# Shaping a minibinder against a bacterial thioesterase

The target is 4-hydroxybenzoyl-CoA thioesterase from Aromatoleum: MPRIKVELPERFSFAIEIPVQALHINGAGHVDNAQMVVLISGAREAFFVGLGYNQNNVEGLGTVITDAAFQYMSEAFEGETLVFRLAANDFNRYGGDIVCRVSERESGREVARAKLGFVFFDYTTRKVAPIPPRFLERVAAA

The starting design is a 64-residue minibinder: ESKVTVTVDKEIDEDGNLDVTVTFRDKETGEVLNEIEAELAPGEQLLVISFFEGESYPVVVERN

This is the structural model for those sequences.
């Protein structure tokens, strides 16, 4: 099990491709680490949209990030297209993790990995709320 | 003052990769709030962020 960086799931239930644009590039000529966070956040939003939700309304609840880990493995450049593969796993009473693997489409080169811990949040009570059973059903069917 | 203590443990494994454990503890109680383990190949970087009581605690680890 050498070279396991951020632990990845056995399968991913969602994927999206995002072309690298000039606005993503830093002065050194590659995708900036902060811009990679922005791209992964957009892919996370697309993940919820793919389940029929949005990140602020999942069965009437919002989602709140509780922790994040980003592993930057190789550089990406303007003109490349990045593939973001996502899955939700490691569920508990209030939420779980969203894991993302980022690779370059043509070469398969692994660019980055992310793990985003989240909880469900009820904005009317201002409290963390139990994970909705229907969310779990949709994730399982994906 | 910070409400969280952060420790970073590093060790080179048998394959030459850097095994990293980042631990976030409540400074007052010593309770572990979050812990991440990662393995970094040369040239890789790890950014870990934990949120606690309205504040963020970012940590960057580099394998040079």
């Amino acid at each position: 099990m050498p070279r396991i960086k951020v632990e990845l799931p056995e399968r991913f239930s969602f994927a999206i491709e995002i072309p690298v644009q000039a606005l993503h590039i830093n002065g050194a000529g590659h995708v900036d680490n902060a811009q990679m966070v922005v791209l992964i956040s957009g892919a996370r939003e697309a993940f919820f949209v793919g389940l029929g939700y949005n990140q602020n309304n999942v069965e009437g609840l919002g989602t709140v990030i509780t922790d994040a880990a980003f592993q930057y493995m190789s550089e990406a450049f303007e003109g490349e297209t990045l593939v973001f593969r996502l899955a939700a796993n490691d569920f508990n009473r209030y939420g779980g993790d969203i894991v993302c693997r980022v690779s370059e489409r043509e070469s398969g080169r692994e660019v980055a990995r992310a793990k985003l811990g989240f909880v469900f949040f009820d904005y009317t009570t201002r409290k963390v709320a139990p994970i909705p059973p229907r969310f779990l059903e949709r994730v399982a069917a994906a | 003052e910070s409400k969280v203590t952060v420790t970073v443990d590093k060790e080179i494994d048998e394959d030459g990769n850097l095994d990293v454990t980042v631990t976030f503890r409540d400074k007052e109680t010593g309770e572990v709030l979050n812990e991440i383990e990662a393995e970094l190949a040369p040239g890789e970087q790890l950014l870990v962020i934990s949120f606690f009581e309205g504040e963020s605690y970012p940590v960057v680890v580099e394998r040079n």

The site centers on a target strand running from I65 to Y72, along with N33 in a helix and the loop residues R3 to V6 and M73. The binder lays its fourth strand alongside, so that its Q45, L47, I49 and F51 form backbone hydrogen bonds with the target's Y72, F70, A68 and T66, respectively. Its third strand adds contacts nearby.

Every structure and outcome here reflects a computational prediction of the interface, with nothing measured at the bench. Substitutions are always in the binder, and each design is built from and compared with the running best, initially the starting design.

## 1. Positions 40 and 44

Q: What happens with L to M at position 40 and E to L at position 44?

A: The pair is predicted to destabilize the complex greatly. Beforehand, binder L40 rests against target Q71, while E44 forms a salt bridge with target K5, hydrogen bonds to Q71 and touches M73. Leucine cannot supply those polar interactions, a plausible cost, but the variant has no reliable placement to inspect.

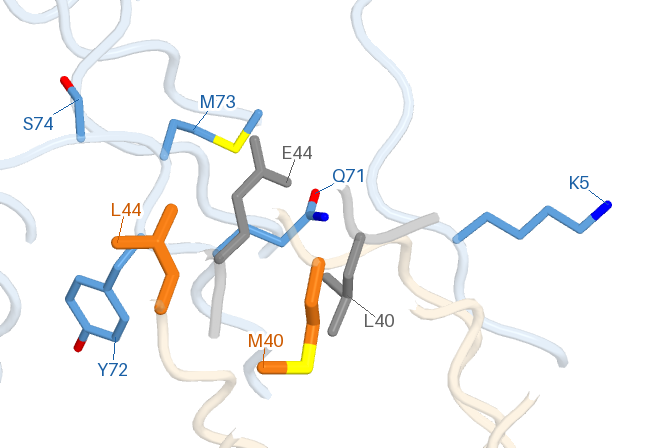
E to L at position 44 and L to M at position 40 near target K5, Q71 and M73, with old side chains gray, new ones orange and target residues blue. Only one of the repeated predictions is pictured each time, with dashes for its possible hydrogen bonds; the description keeps to bonds found in a majority of the models.

## 2. Positions 38 and 39

Q: How about A to V at position 38 and E to R at position 39, in the third strand?

A: Together they are predicted to stabilize the complex, and this becomes the running best. Binder A38 only grazes target K5, whereas valine settles against target V6. Arginine keeps the backbone hydrogen bond to target Q71 but gives up glutamate's contacts with target R3. Binder N34 and L46 also lose their packing against target D67 and Q71. The new hydrophobic contact may outweigh these losses, though neither substitution is tested alone.

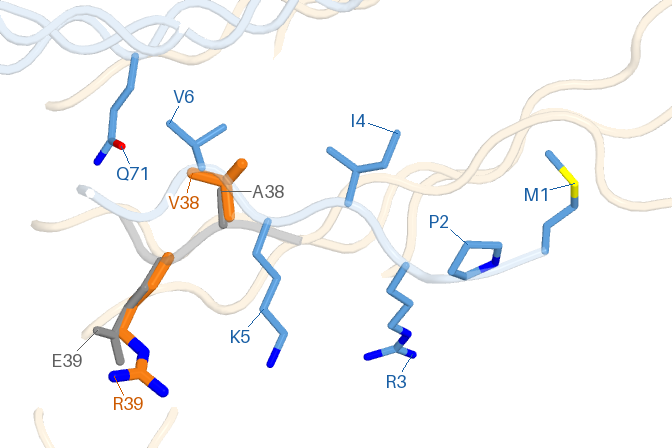
E to R at position 39 and A to V at position 38, with target R3, K5, V6 and Q71.

## 3. Positions 32 and 47

Q: What follows from V to R at position 32 and L to M at position 47?

A: This design is predicted to destabilize the complex. The binder's loop position 32 still touches target M1, and methionine retains leucine's backbone bond and packing with target F70. The contacts do not explain the decline.

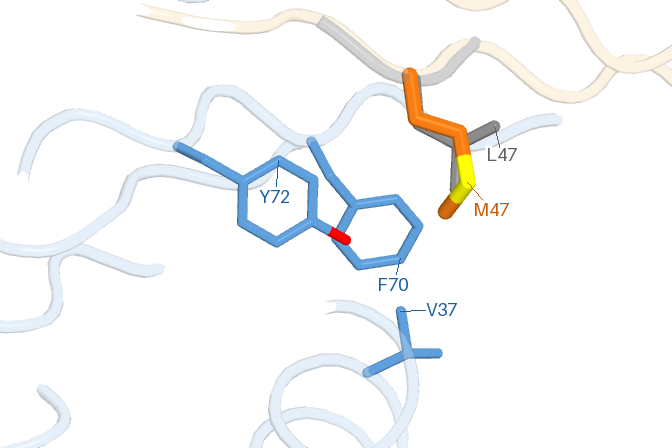
L to M at position 47 beside target V37, F70 and Y72.

## 4. Positions 49 and 51

Q: What do I to M at position 49 and F to P at position 51 do?

A: A large destabilization is predicted, leaving the binder's placement uncertain. The original residues pair through their backbones with target A68 and T66, and the phenylalanine also lies against target I65 and T66. Proline lacks both an aromatic ring and a backbone NH, so it may disrupt packing and strand pairing together.

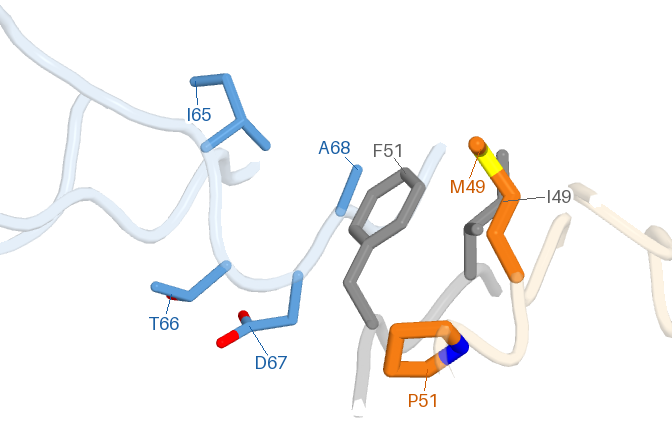
F to P at position 51 and I to M at position 49, overlaid on the earlier pose beside target I65 to A68.

## 5. Positions 44 and 50

Q: How does the design fare with E to I at position 44 and S to T at position 50?

A: The substitutions are predicted to destabilize the complex severely, and no dependable arrangement emerges. Binder S50 only brushes target T66 and D67, but E44 hydrogen bonds to target Q71 and touches M73. Isoleucine's side chain cannot form that bond, which may contribute.

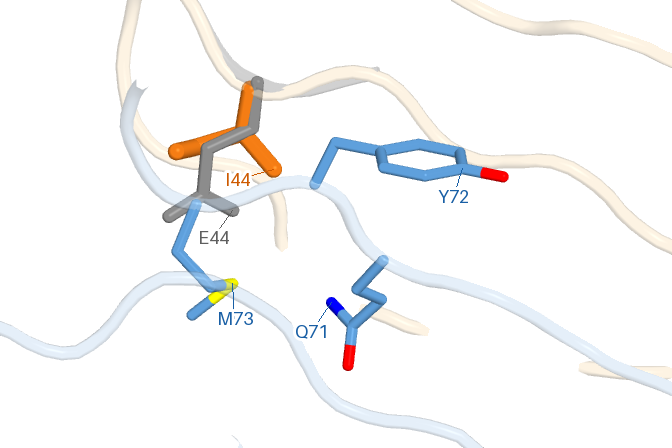
E to I at position 44 near target Q71, Y72 and M73.

## 6. Positions 45 and 49

Q: What comes of Q to E at position 45 and I to E at position 49?

A: The predicted complex is far less stable, with no trustworthy docking. Binder Q45 normally hydrogen bonds to target N33 and lies against Y72, while I49 pairs with target A68. Extra negative charges may be costly along this largely uncharged target strand, whose only charged residue, D67, is also acidic.

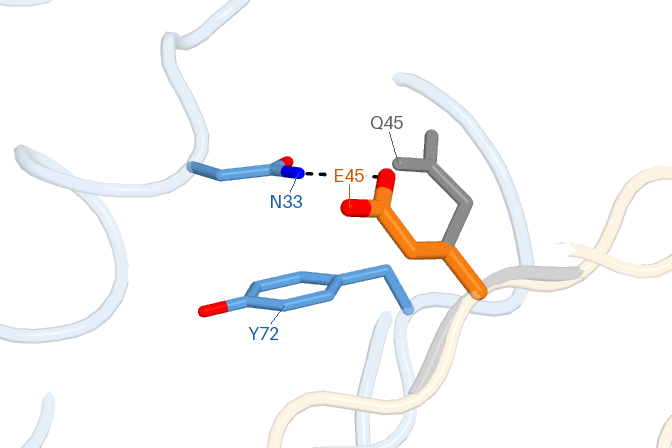
Q to E at position 45 with target N33 and Y72.

## 7. Position 37

Q: What is the effect of E to V at position 37?

A: On its own, it is predicted to destabilize the complex. In the third strand, binder E37 forms a salt bridge with target R3, touches K5 and pairs with the backbone of I4. Valine retains only the backbone bond, suggesting that a long acidic side chain suits this basic target loop.

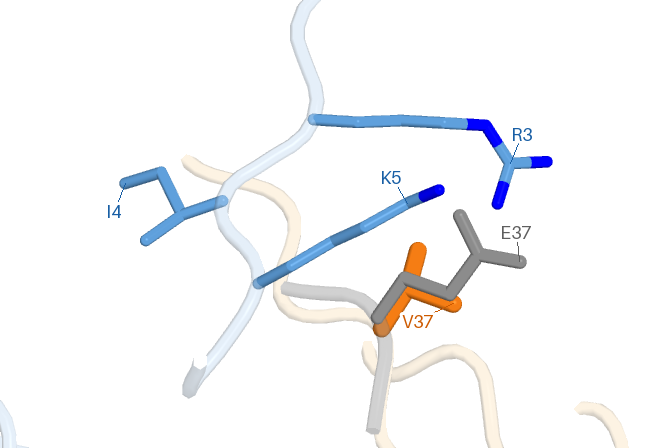
E to V at position 37 alongside target R3, I4 and K5.

## 8. Positions 32 and 44

Q: What about V to F at position 32 and E to W at position 44?

A: These are predicted to destabilize the complex sharply. Binder V32 touches target M1 and E44 engages target Q71 and M73, but their replacements cannot be placed with confidence. Tryptophan's bulk may fit poorly where glutamate hydrogen bonds, although the phenylalanine could also matter.

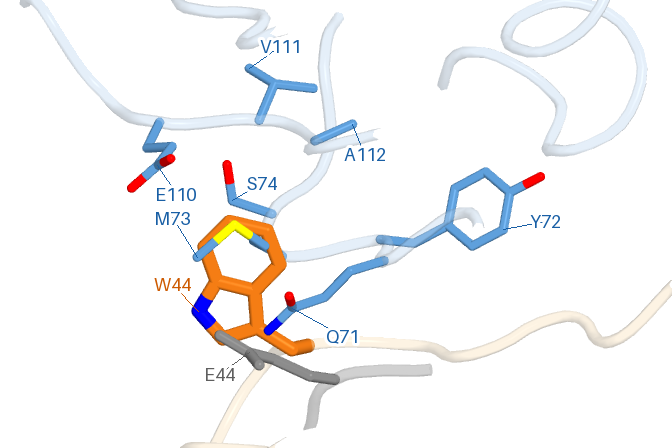
E to W at position 44, superimposed on the earlier pose near target Q71 to S74 and E110 to A112.

## 9. Position 51

Q: How does F to Q at position 51 play out?

A: Glutamine is predicted to destabilize the complex. The backbone bond to target T66 survives, but the ring's packing against target I65 and T66 disappears, and new packing between binder E37 and target R3 does not compensate. The phenylalanine side chain therefore seems to contribute beyond strand pairing.

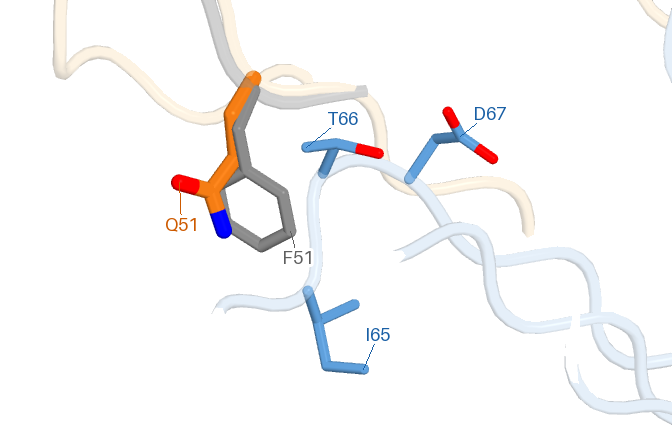
F to Q at position 51 next to target I65, T66 and D67.

## 10. Positions 35 and 46

Q: What results from E to D at position 35 and L to Y at position 46?

A: Strong destabilization is predicted, without a credible binding geometry. In this comparison's model of the running best, it is binder E35 that meets target R3 and I4, while L46 skims target F70. The shorter aspartate might miss the salt bridge to R3, or tyrosine might crowd the interface.

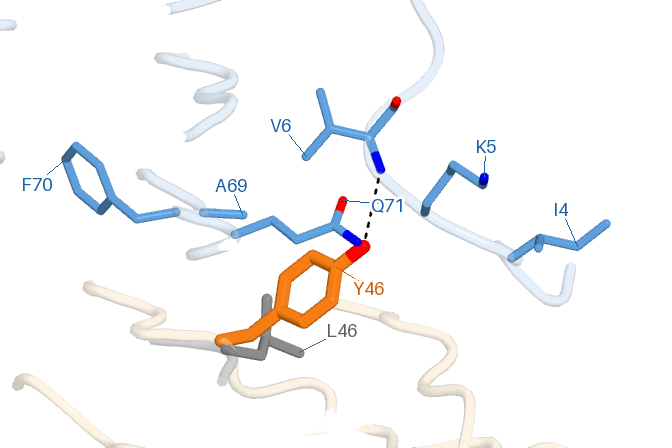
L to Y at position 46 with target I4 to V6 and A69 to Q71.

## 11. Positions 45 and 47

Q: Where do Q to A at position 45 and L to E at position 47 lead?

A: They are predicted to destabilize the complex. Backbone pairing persists, but alanine loses the hydrogen bond to target N33 and the packing against Y72. Glutamate trades packing against target F70 for a hydrogen bond to Y72, apparently too little to replace the lost side-chain contacts.

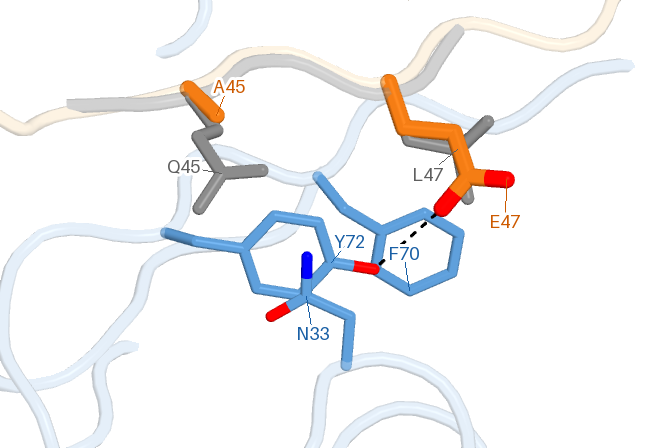
L to E at position 47 and Q to A at position 45 beside target N33, F70 and Y72.

## 12. Positions 49 and 51

Q: What happens with I to G at position 49 and F to S at position 51?

A: The complex is predicted to be heavily destabilized, and the binder's position is unresolved. Glycine probably loosens the strand where it pairs with target A68, while serine offers little to replace the ring against target I65 and T66.

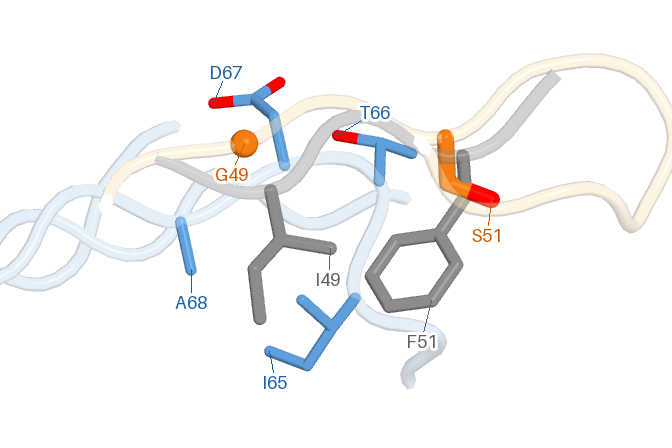
F to S at position 51 and I to G at position 49, laid onto the earlier pose by target I65 to A68.

## 13. Positions 48 and 51

Q: How do V to N at position 48 and F to V at position 51 fare?

A: This pair is predicted to destabilize the complex greatly, with no clear placement. Binder V48 has only glancing contact with target A68 and A69, but asparagine is less suited to strands. At position 51, valine may be too short to cover target I65 and T66 as phenylalanine does.

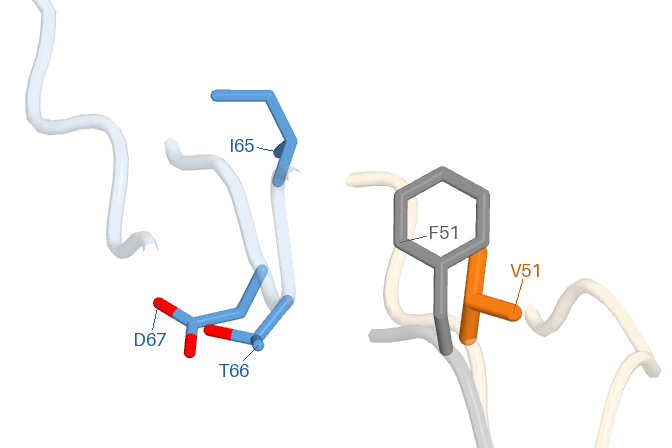
F to V at position 51, overlaid on the earlier pose with target I65, T66 and D67.

## 14. Position 50

Q: What does S to R at position 50 do?

A: It is predicted to stabilize the complex and joins the substitutions at 38 and 39 in the running best. Where serine hardly reaches the target, arginine lies against target T66 and forms a salt bridge with D67. Binder N34 also regains contact with D67. Longer reach and complementary charge likely explain the gain.

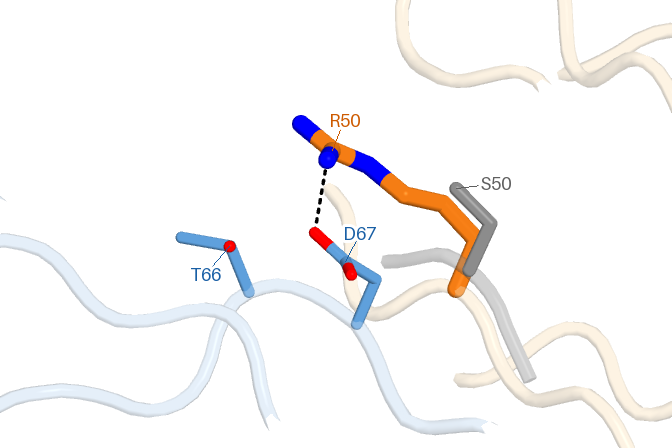
S to R at position 50 with target T66 and D67.

## 15. Positions 44 and 47

Q: What comes of E to N at position 44 and L to F at position 47?

A: The prediction is a much less stable complex. Asparagine keeps the hydrogen bond to target Q71 and swaps packing against M73 for a bond to its backbone. Phenylalanine retains leucine's contacts with target F70, while binder N34 loses target D67. These modest shifts do not readily explain so large a drop.

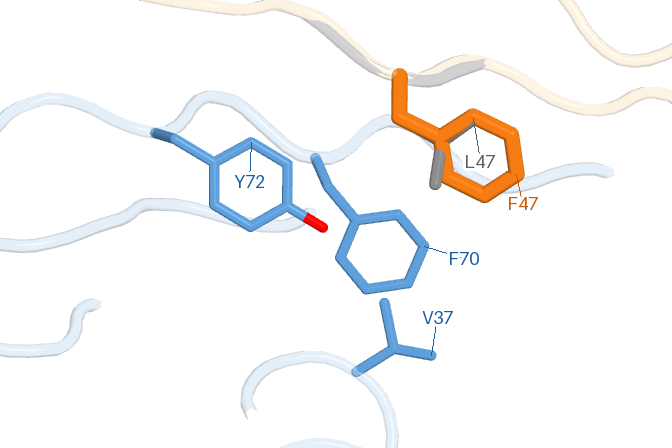
L to F at position 47 near target V37, F70 and Y72.

## 16. Positions 37 and 49

Q: How about E to L at position 37 and I to F at position 49?

A: The combination is predicted to destabilize the complex severely. Binder E37 here touches target P2 and pairs with the backbones of I4 and K5, whereas leucine merely rests against R3. Phenylalanine keeps the backbone bond to target A68 and adds packing with A68 and F70, but binder N34 loses target D67. The lost loop pairing may outweigh the added packing.

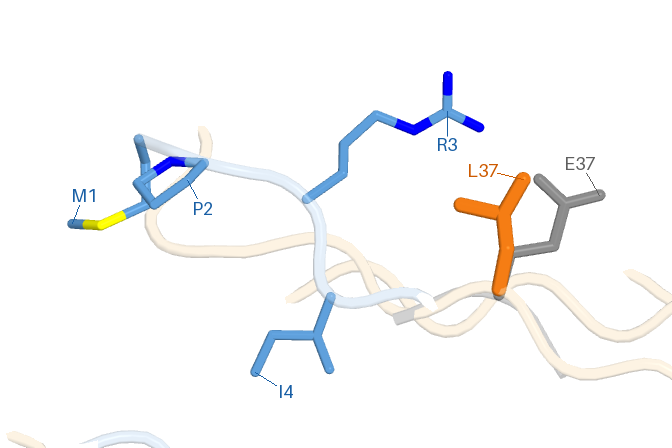
E to L at position 37 alongside target M1 to I4.

## 17. Positions 42 and 44

Q: What follows from P to K at position 42 and E to Q at position 44?

A: The two are predicted to stabilize the complex, and both enter the running best. Neither residue at loop position 42 contacts the target consistently, and glutamine preserves glutamate's hydrogen bond to target Q71 and packing against M73. A negative charge thus seems unnecessary at 44, but the contacts leave the gain unexplained.

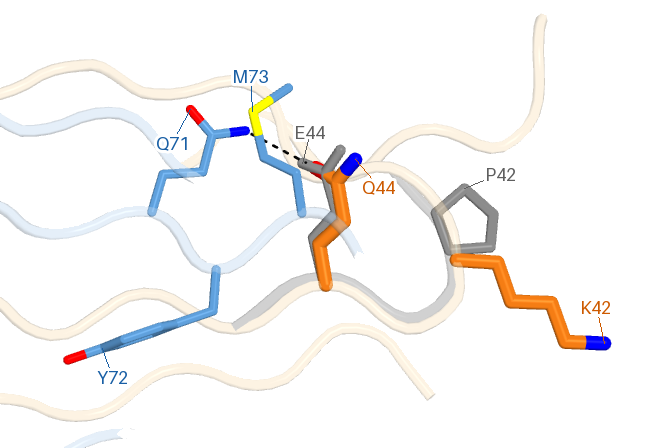
E to Q at position 44 and P to K at position 42, with target Q71, Y72 and M73.

## 18. Positions 36 and 45

Q: What is the effect of I to Y at position 36 and Q to Y at position 45?

A: They are predicted to destabilize the complex, so the running best stands. Binder I36 only grazes target V6 and A69, while tyrosine presses against target I4, V6 and D67 to A69, hydrogen bonding to D67 and the A68 backbone. Binder Y45 keeps glutamine's contacts and adds packing with target N33, and binder V48 gains target A69. The richer contacts do not account for the outcome, though crowding is possible.

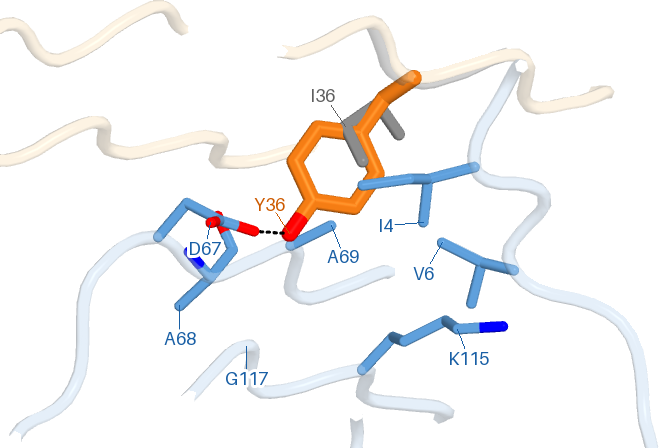
I to Y at position 36 among target I4, V6 and D67 to A69.

## What this target wants

The overall best is design 17: ESKVTVTVDKEIDEDGNLDVTVTFRDKETGEVLNEIEVRLAKGQQLLVIRFFEGESYPVVVERN

It carries A to V at position 38, E to R at position 39, P to K at position 42, E to Q at position 44 and S to R at position 50. Together these are predicted to stabilize the complex greatly relative to the start, with a confidently modelled interface.

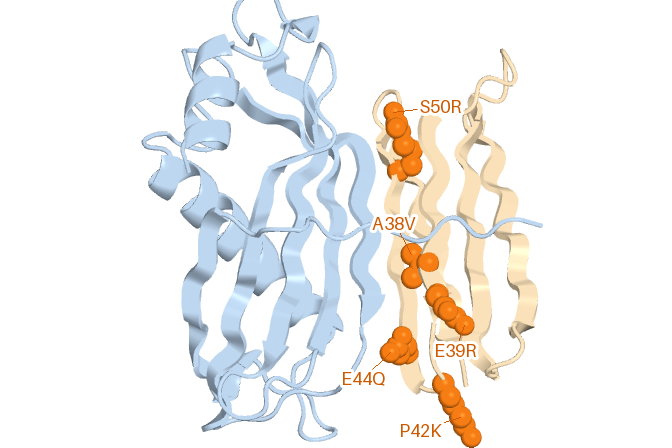
The whole final complex, with the target pale blue, the binder pale orange and side chains that differ from the start as orange spheres.

The predictions favor an intact strand pairing with the target through binder positions 45, 47, 49 and 51. Single substitutions give the clearest side-chain preferences: phenylalanine at 51 to cover target I65 and T66, arginine at 50 to reach target D67, and glutamate at 37 beside the target's basic loop, although its exact partners there vary between models.

Paired substitutions more tentatively favor valine at 38 against target V6, glutamine at 44 and 45 for hydrogen bonds to target Q71 and N33, leucine at 47 against target F70, and a strand-friendly isoleucine at 49. They argue against hydrophobic residues at 44, acids at 45, 47 or 49, and proline or glycine in the pairing strand. Nor do the predictions reward bulk for its own sake, since every design that introduces a new aromatic residue falls behind, even when it gains contacts.